# An antibody Fv against ferredoxin, mutation by mutation

The target is a ferredoxin from Actinomycetes: MAYVITEACIDVQDRACMEECPVDCIYPGDRMMYIHPDECVDCGKCVPACPSQAIHSEYSVPPAQQAFVDANAVFVRTHGLRGGGEDADPVGEDHPLVAERRPR

The starting Fv, with VH and VL each numbered sequentially, is: VH: QVQLVQSGAEVKKPGASVKVSCKAFGYNFTTLAIHWVRQAPGQGLEWVGWIKPKDAKTRYAQKFQGRVTMTRDTSISTAYMELSRLRSDDTAVYYCARSMPRRQYTFDSWGQGTMVTVSS VL: DIQMTQSPSSVSASVGDRVTIACQASQYIHGLLNWYQQRPGKAPQLLIYAANRLHSGVPSRFSGSGSGTDFTLTINSLQPEDFATYYCQQGLDLPVTFGGGTKLEIK

The structures and binding effects described here may be plausible, but all are computed predictions, not measurements.

## CDR-H1, CDR-L3 and the CDR-H3 loop

The starting Fv is the first template, the design to which mutations are made. The first variant carries VH T31→K and VL L92→I. The threonine rests against target D87, and the leucine against target C43 and K45. The variant's predicted binding parallels the template's, so neither mutation is kept. The lysine adds a salt bridge to D87 and the isoleucine retains both neighbours, a reminder that an extra charge pair need not bring a gain.

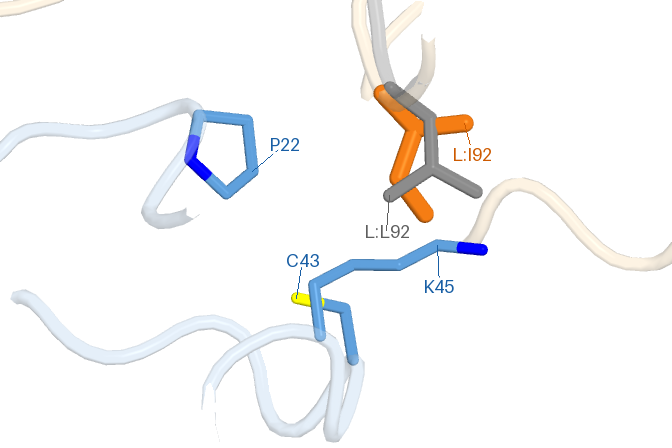
VL L92→I is shown with the old side chain in gray, the new one in orange, and target P22, C43 and K45 in blue. Dashes in these pictures mark polar contacts in a single prediction; the description keeps to bonds found in a majority of the models.

Next come VH R102→T and VH Q104→N. The arginine forms a salt bridge with target E39 and lies against G83 and G84, while the glutamine hydrogen-bonds to the target backbone at E19, C21 and P22. This variant is predicted to be a far weaker binder and is dropped. It has no reliable modelled placement. The shorter asparagine may fail to reach the backbone, though either mutation could be responsible.

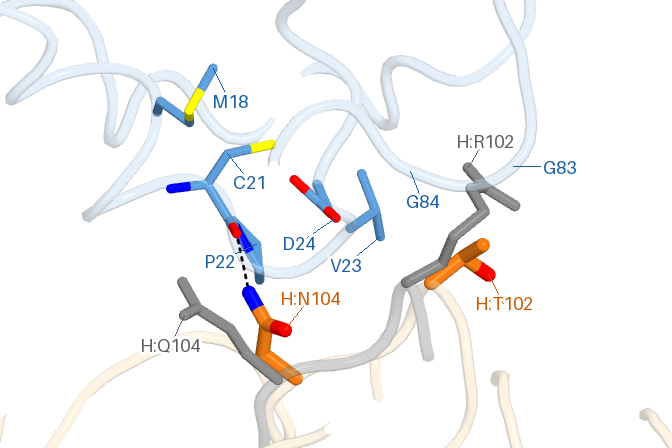
VH R102→T and VH Q104→N are shown with target M18, C21 to D24, G83 and G84.

VH T31→N and VL L92→Y revisit the threonine beside target D87 and the leucine on target C43 and K45. The pair greatly hinders predicted binding, and the template stands. No convincing complex emerges. Since isoleucine is tolerated at VL 92, tyrosine may be too bulky there, but the asparagine's effect cannot be separated.

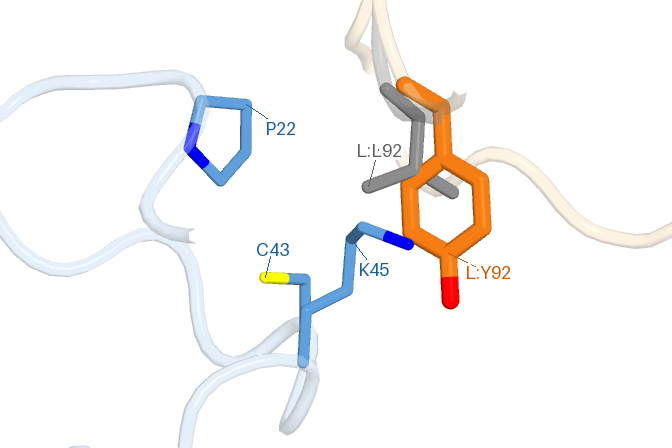
VL L92→Y is shown beside target P22, C43 and K45.

## CDR-H2 and the contacts around target P22

VH K52→F replaces a lysine paired with target E86, while VL L92→V shortens the leucine on target C43 and K45. The variant is modelled as a much worse binder than the template and is set aside, with its position on the target uncertain. Phenylalanine cannot form the salt bridge and valine has less reach, so either loss could matter.

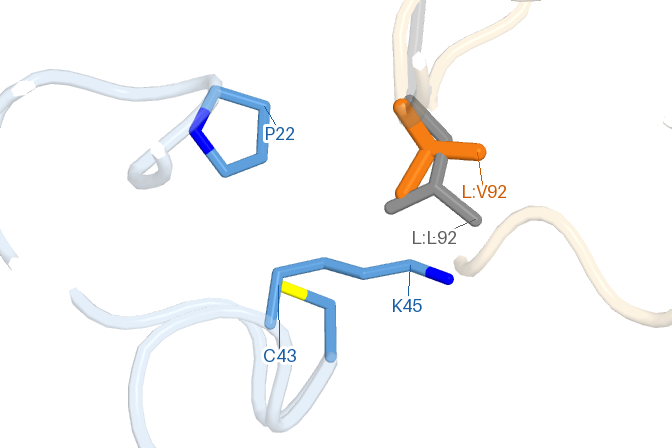
VL L92→V is shown beside target P22, C43 and K45.

VH R59→Y and VL L32→V alter an arginine paired with target E20 and a leucine touching target P22. Binding is expected to be far worse than the template's, and neither mutation is retained. There is no dependable structure to inspect, but the variant plausibly gives up both a charge pair and some nonpolar contact.

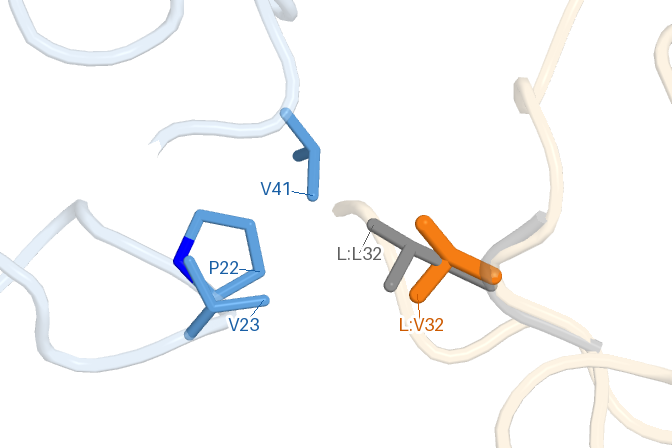
VL L32→V is laid onto the template's pose near target P22, V23 and V41.

VH K52→P and VH Y105→I change the partner of target E86 and a tyrosine lying against target P22. In the prediction this variant greatly underperforms the template and is discarded. Its binding geometry is unresolved. Proline removes the charge and may distort the loop, while isoleucine lacks the aromatic face that often suits a proline ring.

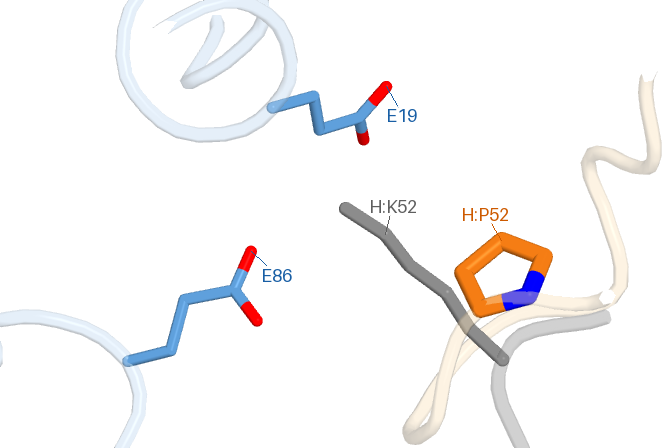
VH K52→P is laid onto the template's pose near target E19 and E86.

## CDR-H3 and its neighbouring loops

VH R102→P and VH R103→Y replace adjacent arginines. The first contacts target E39, G83 and G84, while the second only grazes target P22 and V23. This variant is a stronger predicted binder and becomes the template. The proline keeps only the G83 contact, the tyrosine settles against V23, and VL L32 now reaches V23 too. VH Q104 loses its hydrogen bond to target E19, while VL D93 no longer sits near the like-charged target E20. Better cover of the nonpolar V23 may outweigh the lost E39 salt bridge, although neither mutation is tested alone.

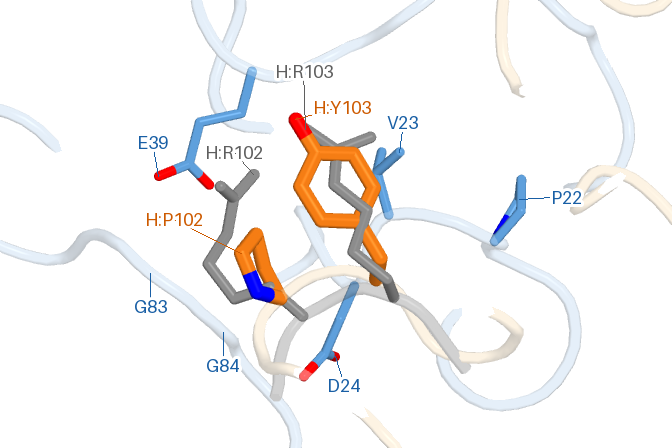
VH R102→P and VH R103→Y are shown with target P22 to D24, E39, G83 and G84.

VH K54→E reverses a charge that just brushes target E86, and VL L92→I again changes the leucine on target C43 and K45. Together they hinder predicted binding and are not kept. The glutamate finds no steady partner, the isoleucine trades K45 for target P22, and VH Q104 gains a hydrogen bond to E86. Because the isoleucine appears earlier in a neutral pair, repulsion between the glutamate and this acidic surface is the likelier cause.

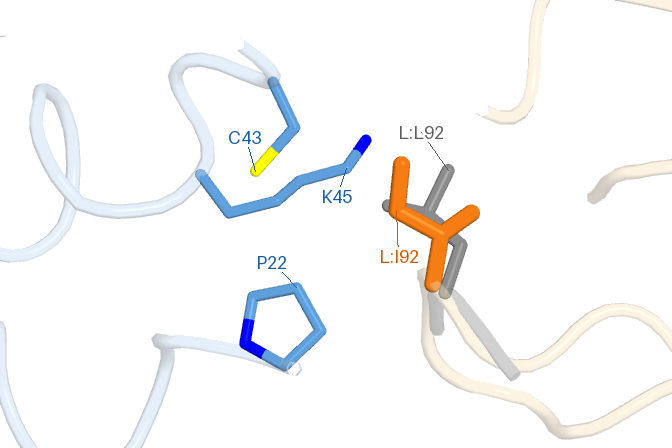
VL L92→I is shown with target P22, C43 and K45.

VH P102→Y and VH Y105→I replace the residues resting on target G83 and P22, respectively. The variant is computed to be a much worse binder, so the template stays. It settles into no clear position. Both variants containing VH Y105→I fare badly, which hints that the ring matters, though each carries a second mutation.

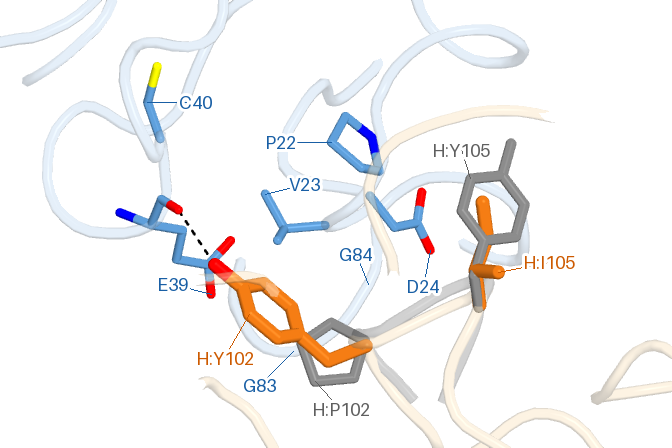
VH P102→Y and VH Y105→I are shown with target P22 to D24, E39, C40, G83 and G84.

The next pair is VH Q104→K and VL H30→F. In this template the glutamine hydrogen-bonds to the target backbone at C21 and P22. The histidine does so at target V41 and D42, and also leans on V41 and C43. Predicted binding is better than the template's, and both mutations are carried forward. The lysine hydrogen-bonds to the backbone of target M18, E19 and C21, keeps the main-chain bond to P22, lies along C21, P22 and D24, and forms a salt bridge with E86. The phenylalanine rests on D42 and C43. Backbone carbonyls at the end of a helix welcome a positive charge, which probably explains why lysine fits here.

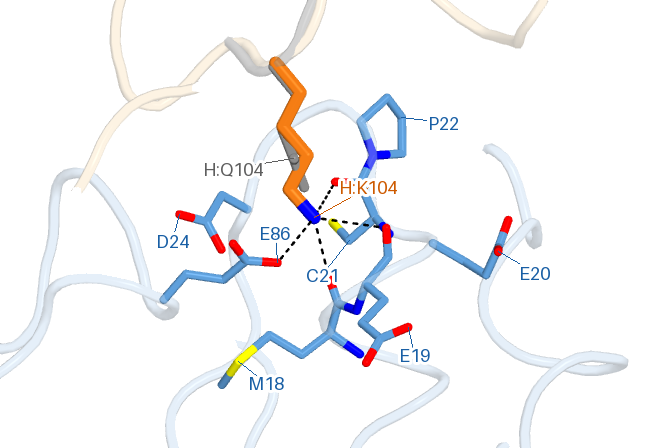
VH Q104→K is shown with target M18 to P22, D24 and E86.

VH P102→V and VH K104→I replace the proline on target G83 and the lysine that engages target E86 and the backbone around C21. The variant's modelled binding falls far below the template's, and it is dropped. No trustworthy arrangement is found. Isoleucine cannot supply the lysine's side-chain hydrogen bonds, and two β-branched residues may also strain the loop.

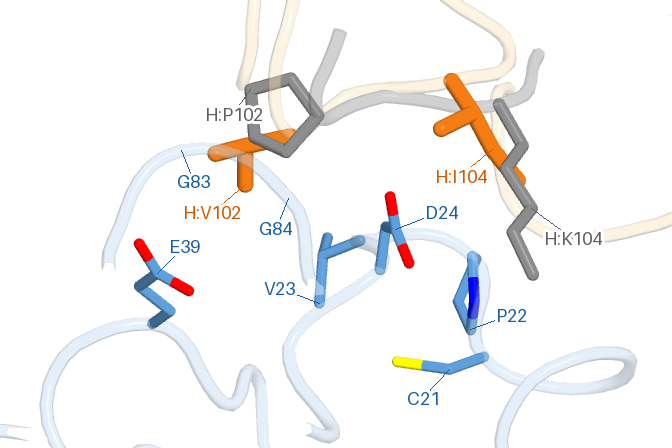
VH K104→I and VH P102→V are shown with target C21 to D24, E39, G83 and G84.

VH P102→G removes the ring touching target G83, and VL F30→H restores histidine where phenylalanine meets target D42 and C43. This variant is predicted to be about as effective a binder, so the template is unchanged. The glycine makes a main-chain hydrogen bond with G83, and the histidine recovers its earlier contacts. VH K104 gains a salt bridge to target D24 but loses its close fit against C21 and D24. The tie suggests that the lysine contributes more than the phenylalanine to their joint gain, unless the glycine is masking a loss.

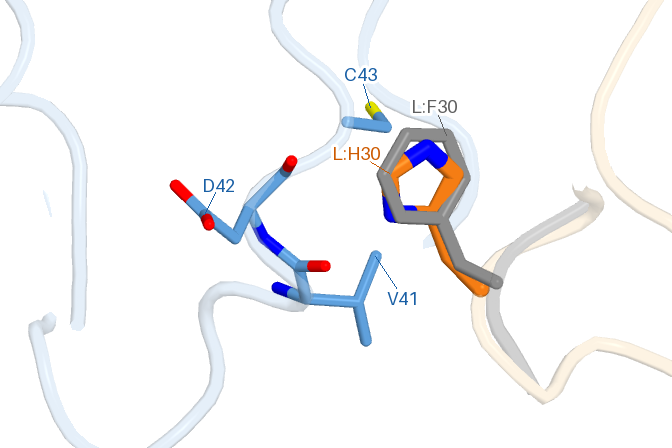
VL F30→H is shown beside target V41, D42 and C43.

## The target loops around G83 and P22

VH L32→G and VH P101→K change a leucine with no steady target contact and a proline that only skims target G83. The pair helps predicted binding and gives the new template. The glycine's backbone hydrogen-bonds to target D87, and the lysine lies against G83. Removing the leucine side chain and the proline's constraint may let both loops sit closer to the target, but the credit belongs to the pair.

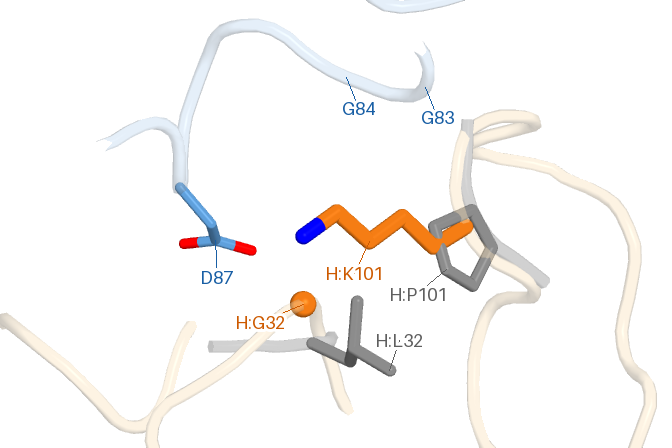
VH P101→K and VH L32→G are shown with target G83, G84 and D87.

VH K104→A and VL F30→V shrink the lysine bonded to target M18, E19, C21, P22 and E86, and the ring on target D42 and C43. The variant is a worse predicted binder than the template and is not adopted. The alanine keeps only its contact and main-chain bond with P22, the valine touches target V41 and C43, and VH G32 loses its bond to target D87. The missing lysine network is a likely cause, though the valine may contribute.

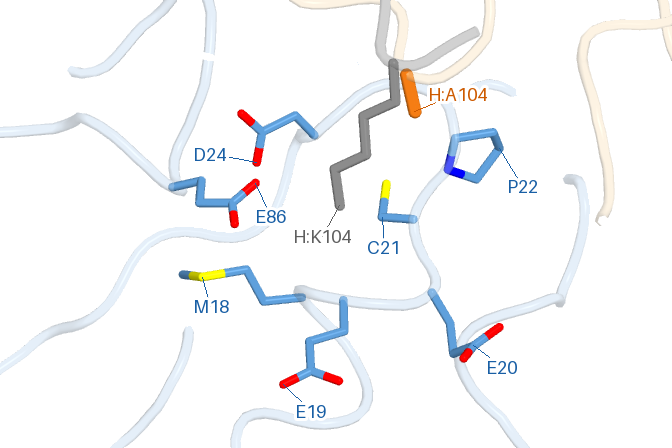
VH K104→A is shown with target M18 to P22, D24 and E86.

VH R59→K and VL L32→T alter the arginine paired with target E20 and the leucine covering target P22 and V23. Expected binding is far worse than that of the template, which is retained. The lysine scarcely reaches E20, and the threonine makes no lasting contact. Keeping the charge appears insufficient without arginine's reach. However, both variants that change VH R59 also shorten VL L32, so the two effects remain entangled.

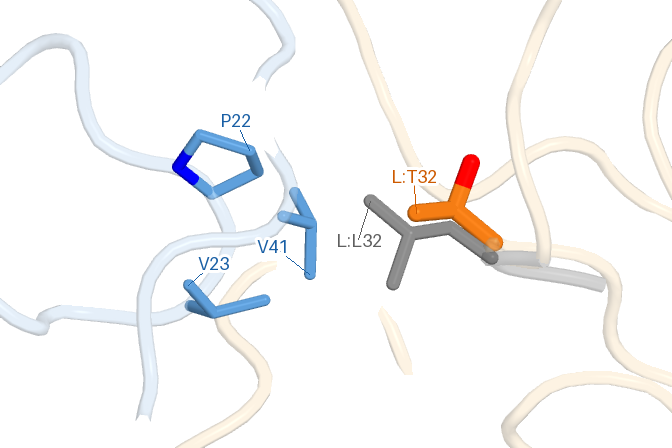
VL L32→T is shown near target P22, V23 and V41.

## The whole interface

The best design carries VH L32→G, P101→K, R102→P, R103→Y and Q104→K, together with VL H30→F. It is predicted to bind far better than the starting Fv, through a confidently modelled interface.

Its sequence is: VH: QVQLVQSGAEVKKPGASVKVSCKAFGYNFTTGAIHWVRQAPGQGLEWVGWIKPKDAKTRYAQKFQGRVTMTRDTSISTAYMELSRLRSDDTAVYYCARSMKPYKYTFDSWGQGTMVTVSS VL: DIQMTQSPSSVSASVGDRVTIACQASQYIFGLLNWYQQRPGKAPQLLIYAANRLHSGVPSRFSGSGSGTDFTLTINSLQPEDFATYYCQQGLDLPVTFGGGTKLEIK

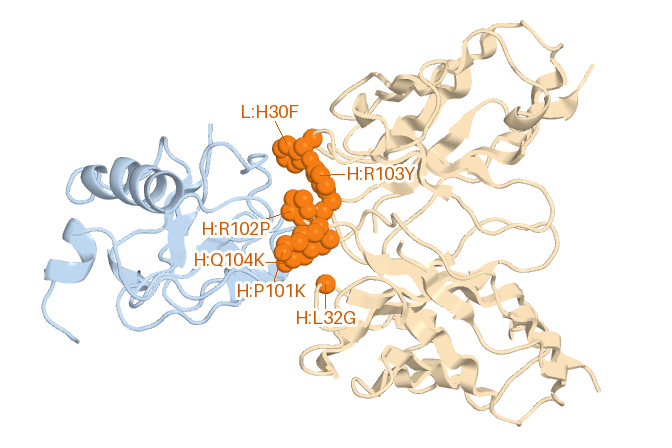
The final complex is shown with the target in pale blue, the binder in pale orange, and side chains that differ from the start as orange spheres.

The predictions favor a binder that surrounds target P22 and V23 with aromatic and aliphatic side chains, here VH Y103, VH Y105 and VL L32. Beside them, they favor a lysine at VH 104 that reaches both target E86 and the backbone of M18, E19 and C21. Long basic side chains meet the nearby acids: VH K52 pairs with target E86, VH K57 with E19, and VH R59 with E20.

Around target C43, the models accept phenylalanine or histidine at VL 30 and a leucine-sized residue at VL 92, with VL D93 pairing with target K45. Near target G83 and D87, they favor proline or glycine at VH 102, and glycine at VH 32 together with lysine at VH 101.

The predictions argue against removing the CDR-H2 salt bridges, placing an acid near target E86, shrinking the side chains on target P22, or making VH 104 short or nonpolar. Because every variant changes two residues, each of these preferences is an inference from paired mutations.